The surface covered by the binder lay mostly along two helical stretches of the flagellar protein FlgN from Cohnella, where leucine, isoleucine and phenylalanine side chains mingled with polar ones. The binder was an 88-residue minibinder with four helices. Every structure and effect on binding reported here came from computation, not experiment.

Target sequence: MAIQEVISVLERLVEAHEELIALSKSKRESIMSNDVDLLSKTMKQENKLIQTLSDLERERIAASARVLEENGVKAGGSVTLRQVMSSVSDREHSLLLAELEDRLRTQLKELRASNDLNQQLIQHSIDFINLSIELIVPQHDDSYIYRNPSAYSQDNSGAGIYNKRV

Starting binder sequence: MSLTPEEVAELFKEKFKPLLDKVEKLIENGSDGEEFLELFNEVFKIERVLAPGNEEYQEKLIEIMSDPDKTKKFAKKFYKKFKKLFNQ

Predicted complex (target, then binder):
């Protein structure tokens, strides 16, 4: 039955997000220990897991659409977990879906916070050394550095929780 | 749960405490600019990987460390200023 497929995919999404959280912490370990090899391995594992998440999301949408069809509900576009939950009358399934939704929401908040910490550590370190040089050896007019205006300056277009750039 | 500036500052201090200790030792040993440059390059290597395009400090450090008098002045001032960071 299609509802069991949705539950199975959601359980796999929970597992994948737990792995992403662990990788975010491993990336922080590499930052703290200055370990470029650990960083490289962690980022390769992250890339594979992001692809898996993309596949799982596609499976979730397809299985969710089948649940809605089985329950006589028309989906007007992208199928949400909330729509599936609203269409399900089985109390055991409804409670399990709510539990999985809550766990995923909590994992997404944790992942975002962990990735933000990694990004701030790197930026703080860069600001530290740049400011140290400026305060100790003040710059005068003759040290002109060419600046390329084509660089992406603060374009925050990436998906927040899956941003792999610390 | 939420990220705070205090948490970032404490992790930063934990990571860079060895840098201050190593700078002190190089000052005591009368080390040259090449040794200081090697130290700073090693300590900031992961930042170079994760924040490409923020390397301007490297050129400035090379210039400083190529002059023995600038090296001594920078190292002493760096040590004094940033030792205070760990006493806050």
């Amino acid at each position: 039955m299609a509802i069991q497929e949705v539950i199975s995919v959601l359980e796999r999404l929970v597992e994948a997000h737990e792995e992403l959280i662990a990788l975010s912490k491993s990336k922080r370990e590499s930052i703290m220990s200055n370990d470029v090899d650990l960083l490289s391995k962690t980022m390769k594992q992250e890339n594979k897991l992001i692809q898996t998440l993309s596949d799982l999301e596609r499976e979730r949408i397809a299985a969710s659409a089948r649940v809605l069809e089985e329950n006589g509900v028309k989906a007007g576009g992208s199928v949400t977990l909330r729509q599936v939950m609203s269409s399900v009358s089985d109390r055991e399934h409804s409670l399990l879906l709510a539990e999985l939704e809550d766990r995923l929401r909590t994992q997404l908040k944790e992942l975002r916070a962990s990735n933000d910490l990694n990004q701030q550590l790197i930026q703080h370190s860069i600001d530290f050394i740049n400011l140290s040089i400026e305060l100790i050896v003040p710059q005068h007019d003759d040290s002109y550095i060419y600046r390329n205006p084509s660089a992406y300056s603060q374009d925050n277009s990436g998906a927040g929780i899956y941003n792999k750039r610390v | 749960m939420s990220l705070t500036p205090e948490e970032v500052a404490e992790l930063f201090k934990e990571k860079f405490k060895p840098l201050l200790d190593k700078v002190e030792k190089l000052i005591e040993n009368g080390s040259d600019g090449e040794e200081f440059l090697e130290l700073f390059n090693e300590v900031f290597k992961i930042e170079r990987v994760l924040a490409p395009g923020n390397e301007e400090y490297q050129e400035k450090l090379i210039e400083i460390m190529s002059d023995p008098d600038k090296t001594k002045k920078f190292a002493k001032k760096f040590y004094k200023k940033f030792k205070k960071l760990f006493n806050q």

Each candidate carried one or more swaps and was compared with the parent sequence, the best design up to that point.

Scoring of V8I against the target placed it level with the parent sequence in predicted binding. Val8, in the binder's first helix, had packed against target Gln120, Leu121 and His124, whereas isoleucine only grazed Leu117 and Gln120. The extra carbon bought no apparent advantage, and valine stayed.

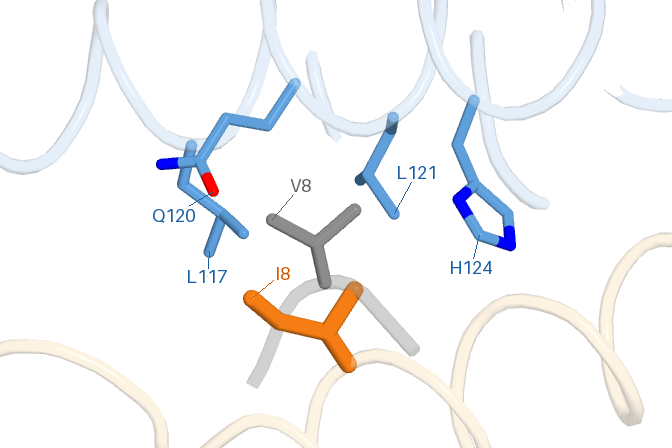
V8I beside target Leu117, Gln120, Leu121 and His124, with the old side chain gray, the new one orange and target residues blue. The close-ups each come from a single predicted structure, whose polar contacts are dashed; the text counts only contacts that most of the models share.

The thing to know about V8L, L11K and K45F was that together they greatly weakened the predicted interaction. No reliable pose emerged. Binder Leu11 had rested on target Met32, Leu117 and Leu121, a greasy patch likely to suit a charged lysine poorly. However, the changes at Val8 and at Lys45, which had touched target Asn34 and Val36, could also have contributed.

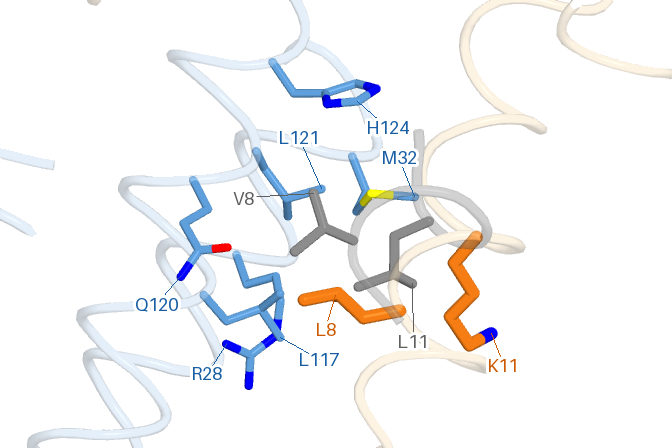
V8L and L11K laid onto the earlier pose, near target Met32, Leu117, Gln120, Leu121 and His124.

Basically, E7R, K60A and F82M pushed predicted binding downward. Arginine leaned more fully on target Leu117 than glutamate had, and methionine kept the contact that binder Phe82 had made with target Phe128. Alanine, though, scarcely reached target Ile133, where the long lysine chain had packed. That loss may have mattered, but no swap was isolated.

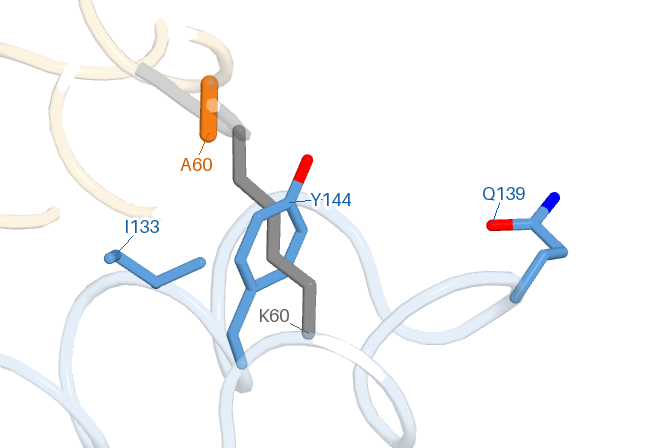
K60A with target Ile133, Gln139 and Tyr144.

Next, V43F was examined, and predicted binding was essentially unaffected. Val43, in the binder's second helix, had hydrogen-bonded to target Asn34 through its backbone. Phenylalanine packed against that residue instead, while binder Lys15 gained a hydrogen bond to it and the first helix lost some packing. These changes may have offset each other, and the parent sequence stood.

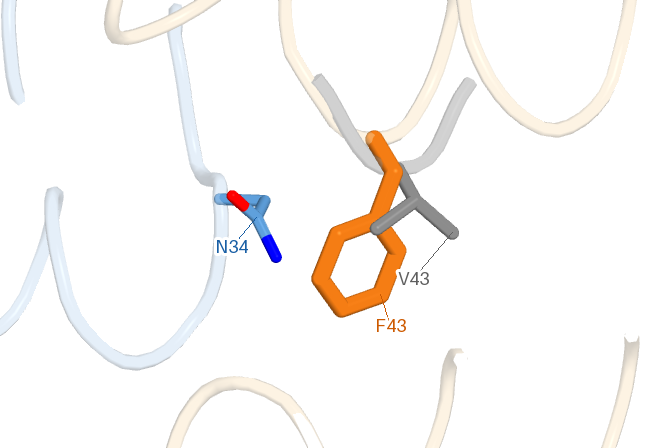
V43F next to target Asn34.

When Y57H was introduced into the parent sequence, predicted binding declined sharply. Tyr57, in the binder's third helix, had packed on target Ile129. Histidine met target Asn130 instead, the pose shifted, and binder Phe40 also lost Ile129. The smaller, more polar ring was probably a poorer cover for that hydrophobic side chain.

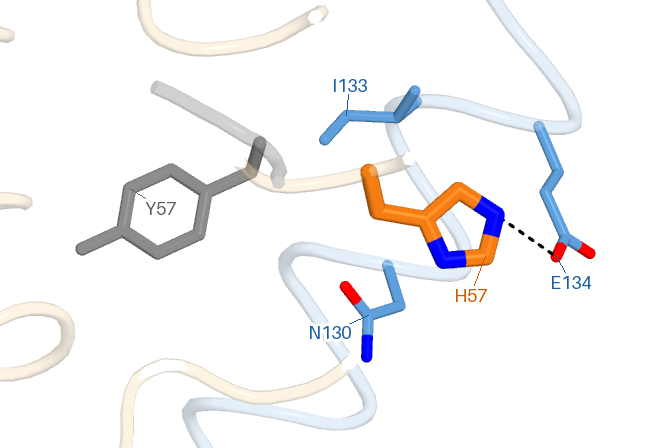
Y57H near target Asn130, Ile133 and Glu134, with the old binder laid onto the new pose.

Scoring of E47D placed its predicted binding far below that of the parent sequence. Glu47, in the binder's second helix, had packed on target Ile122, Ser125 and Ile126 and hydrogen-bonded to Ser125. Aspartate merely brushed target Ile129 in a shifted pose. The charge was unchanged, so the likely problem was reach: one methylene fewer meant less packing and a carboxylate held short of the serine.

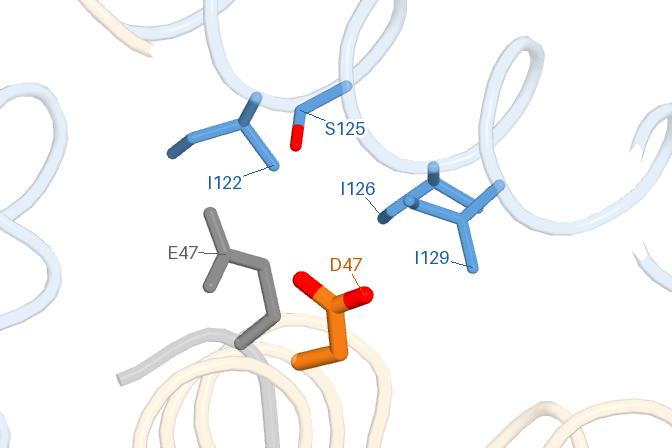
E47D with target Ile122, Ser125, Ile126 and Ile129.

The thing to know about E14D, F40H and F82W was that they substantially weakened the modelled interaction. Binder positions 14 and 40 lost their respective contacts with target Met32 and Ile129, and the pose moved. Tryptophan kept target Phe128, added Leu131 and hydrogen-bonded to Ser132. Those gains in the fourth helix did not rescue the combination, though tryptophan's own effect remained unknown.

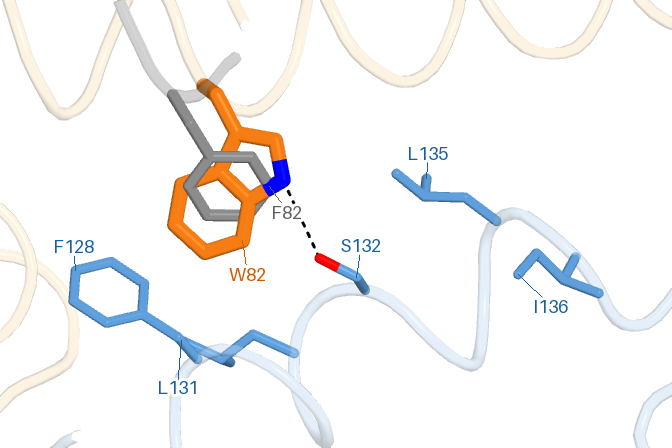
F82W among target Phe128, Leu131, Ser132, Leu135 and Ile136.

Basically, P5E pushed predicted binding upward, and this candidate became the parent sequence. Neither residue at binder position 5 made steady contact with the target, and nearby Leu3 and Val8 actually lost some packing, so the contacts did not explain the gain. Glutamate often suits the start of a helix, but any such benefit here was conjecture.

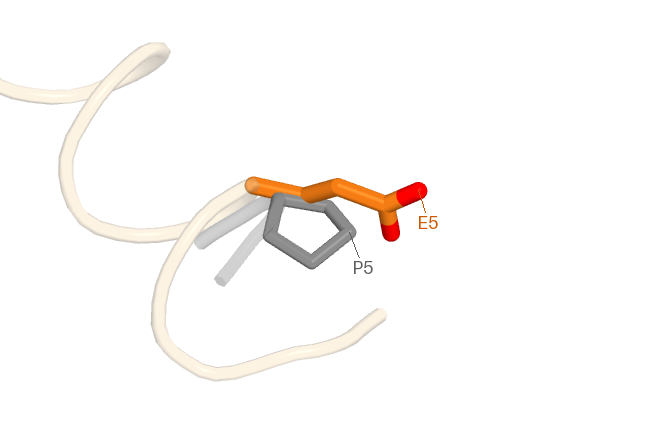
P5E, with no target residue close enough to be drawn.

Next, E7D, I46V and E47A were examined together. Predicted binding was greatly diminished, and no dependable pose was found. Binder Glu7 had hardly touched target Leu117, but Ile46 had packed on target Ser30, Ile31, Asn34 and Leu39, and Glu47 on Ile122, Ser125 and Ile126. Trimming both central residues plausibly undermined the second helix's hold. This agreed with E47D, without apportioning the loss.

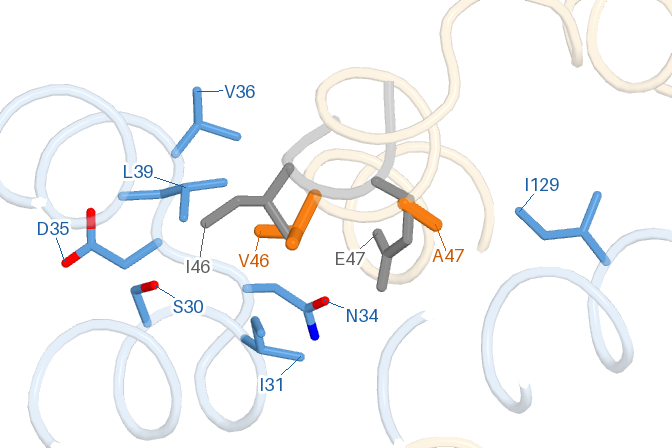
I46V and E47A with target Ser30, Ile31, Asn34, Val36, Leu39 and Ile129.

When F12T, L50M and Y57Q were introduced into the parent sequence, predicted binding declined and the pose shifted. Binder Phe12 had spanned target His124, Ser125 and Phe128, whereas threonine kept only His124, adding a hydrogen bond to it. Methionine retained target Leu39 and Ile122 but missed Ile31, and glutamine left Ile129 for a faint touch on Asn130. All three gave up hydrophobic contact, a plausible shared cause.

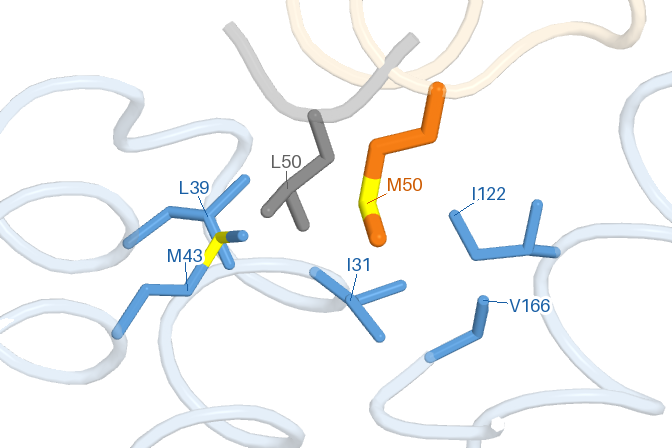
L50M with target Ile31, Leu39, Met43, Ile122 and Val166.

Scoring of V8A, K15H and K77Q placed the candidate below the parent sequence in predicted binding. Alanine kept target Gln120 but lost His124. Histidine preserved the hydrogen bond from binder position 15 to the backbone of target Ile31 and still touched Met32, but no longer packed on Ile31. Glutamine, like lysine, rested on target Ile136. Thinner packing along the first helix was one possible explanation.

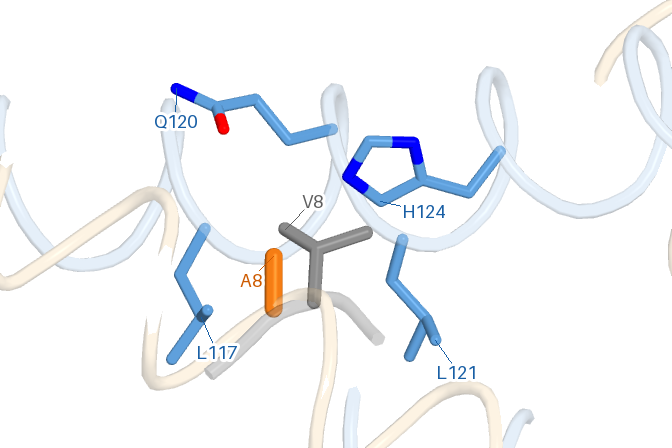
V8A beside target Leu117, Gln120, Leu121 and His124.

The thing to know about E42P, V49I and L61I was that they strengthened the predicted interaction, and all three entered the parent sequence. The pose shifted. Proline packed on target Asn34 in place of a backbone hydrogen bond, and binder Lys15 gained a hydrogen bond to that asparagine. Ile49 kept target Leu39 and exchanged Val36 for Met43, while binder Ile46 picked up Val36. Ile61 only skimmed target Ile129 and Ile133, whereas leucine had packed on Ile133. A better fit around the second helix was plausible, but the credit belonged to the set.

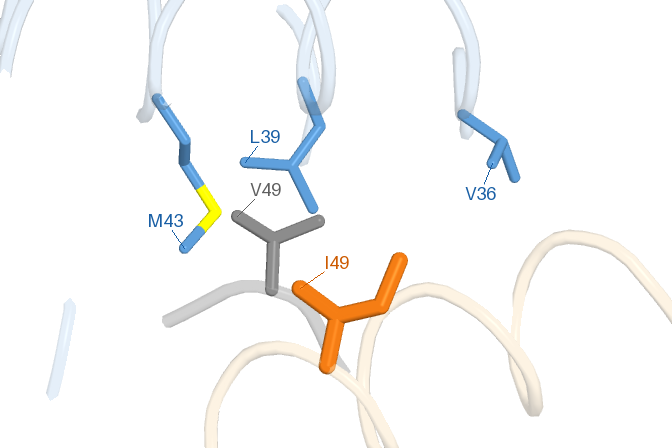
V49I with target Val36, Leu39 and Met43, the old binder laid onto the new pose.

Basically, I62E pushed predicted binding nowhere. Neither side chain at this position in the binder's third helix held a steady target contact, which probably explained why the new charge mattered so little. The swap was not kept.

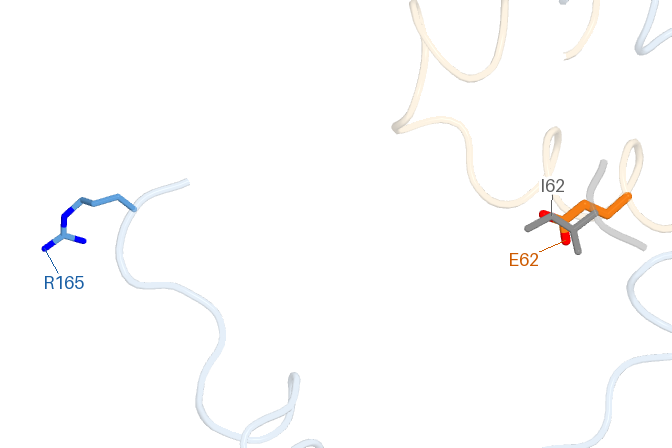
I62E with target Arg165.

Next, L11W was examined, and predicted binding was diminished by it. Leucine had fitted against target Met32, Leu117 and Leu121. Tryptophan exchanged Leu117 for Ile31 in a shifted pose, and binder Glu7, Val8 and Lys15 each lost a packing contact. The bulky ring appeared to unsettle its neighbors, suggesting that size mattered here as well as hydrophobicity.

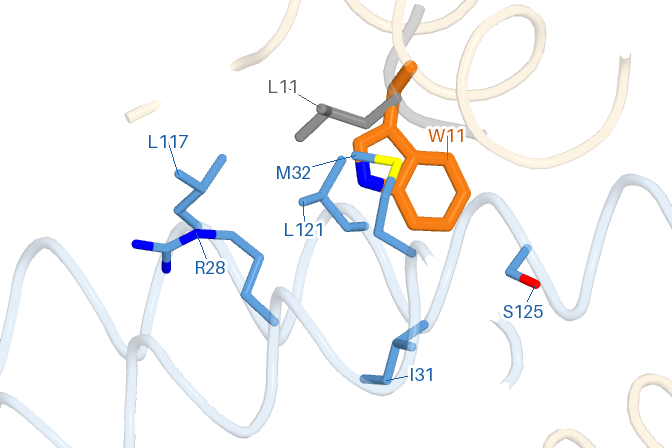
L11W among target Arg28, Ile31, Met32, Leu117, Leu121 and Ser125.

When E28N was introduced into the parent sequence, predicted binding held steady. Position 28 in the binder's first helix made no lasting target contact with either residue, so removing its charge presumably had little to disturb. Glutamate was retained.

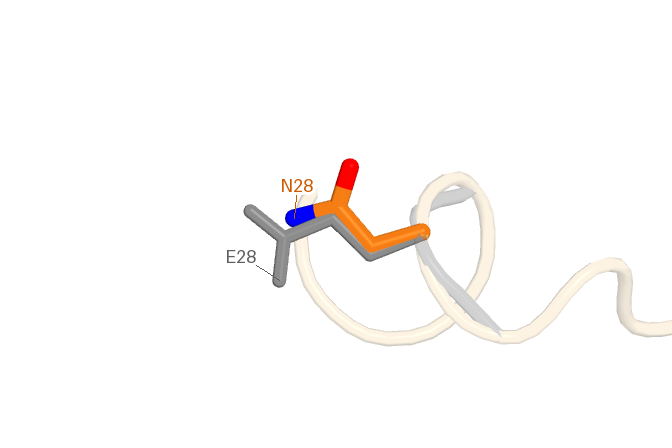
E28N, with the old binder laid onto the new pose and no target residue close enough to be drawn.

Scoring of Y57S placed it below the parent sequence in predicted binding. In this parent, binder Tyr57 lay across target Ile126, Ile129 and Asn130. Serine offered only a hydrogen bond to Asn130, while binder Glu47 and Lys60 lost theirs to target Ser125 and Asn130, respectively. As with histidine and glutamine, contact with Asn130 seemed a poor substitute for tyrosine's broad packing.

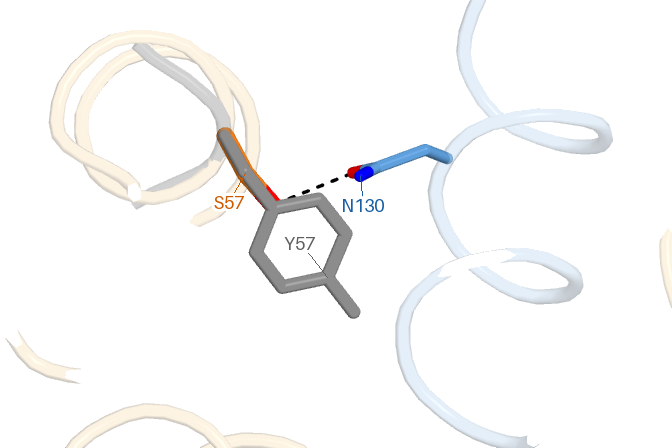
Y57S beside target Asn130, with the old binder laid onto the new pose.

The best design overall carried P5E, E42P, V49I and L61I. Its predicted binding was far better than that of the starting binder, and its interface was modelled with confidence.

Final binder sequence: MSLTEEEVAELFKEKFKPLLDKVEKLIENGSDGEEFLELFNPVFKIERILAPGNEEYQEKIIEIMSDPDKTKKFAKKFYKKFKKLFNQ

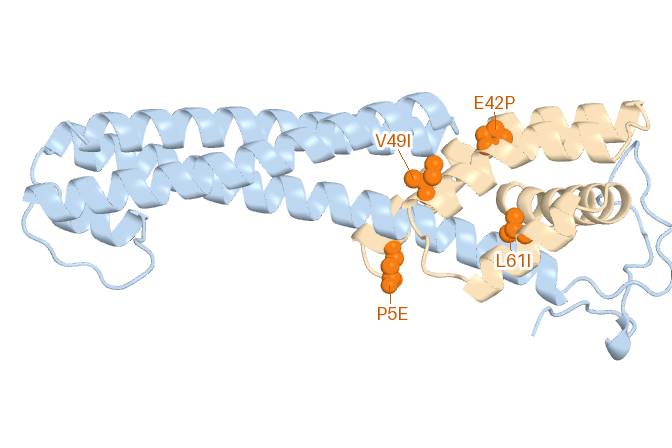
The whole final complex, with the target pale blue, the binder pale orange and side chains that differ from the start as orange spheres.

Taken together, the predictions favored hydrophobic coverage by side chains of the appropriate length. The clearest preferences, from single swaps, were for binder Glu47 reaching target Ser125 and Ile126, a large aromatic Tyr57 covering target Ile129, and a medium-sized aliphatic Leu11 against target Met32, Leu117 and Leu121.

On less direct evidence, they favored branched aliphatic residues at binder positions 46, 49 and 50 around target Leu39, with Pro42 and the long Lys15 meeting target Asn34. Binder Phe12, Phe78, Phe82 and Leu85 gathered around target Phe128 in the final model. Glutamate was preferred to proline at binder position 5 for reasons the contacts left open, while positions 8, 28, 43 and 62 each tolerated a swap. The changes to avoid, by these predictions, were shortening Glu47, crowding position 11, and trading the packing of Tyr57 for a smaller polar side chain, even one that made a new hydrogen bond.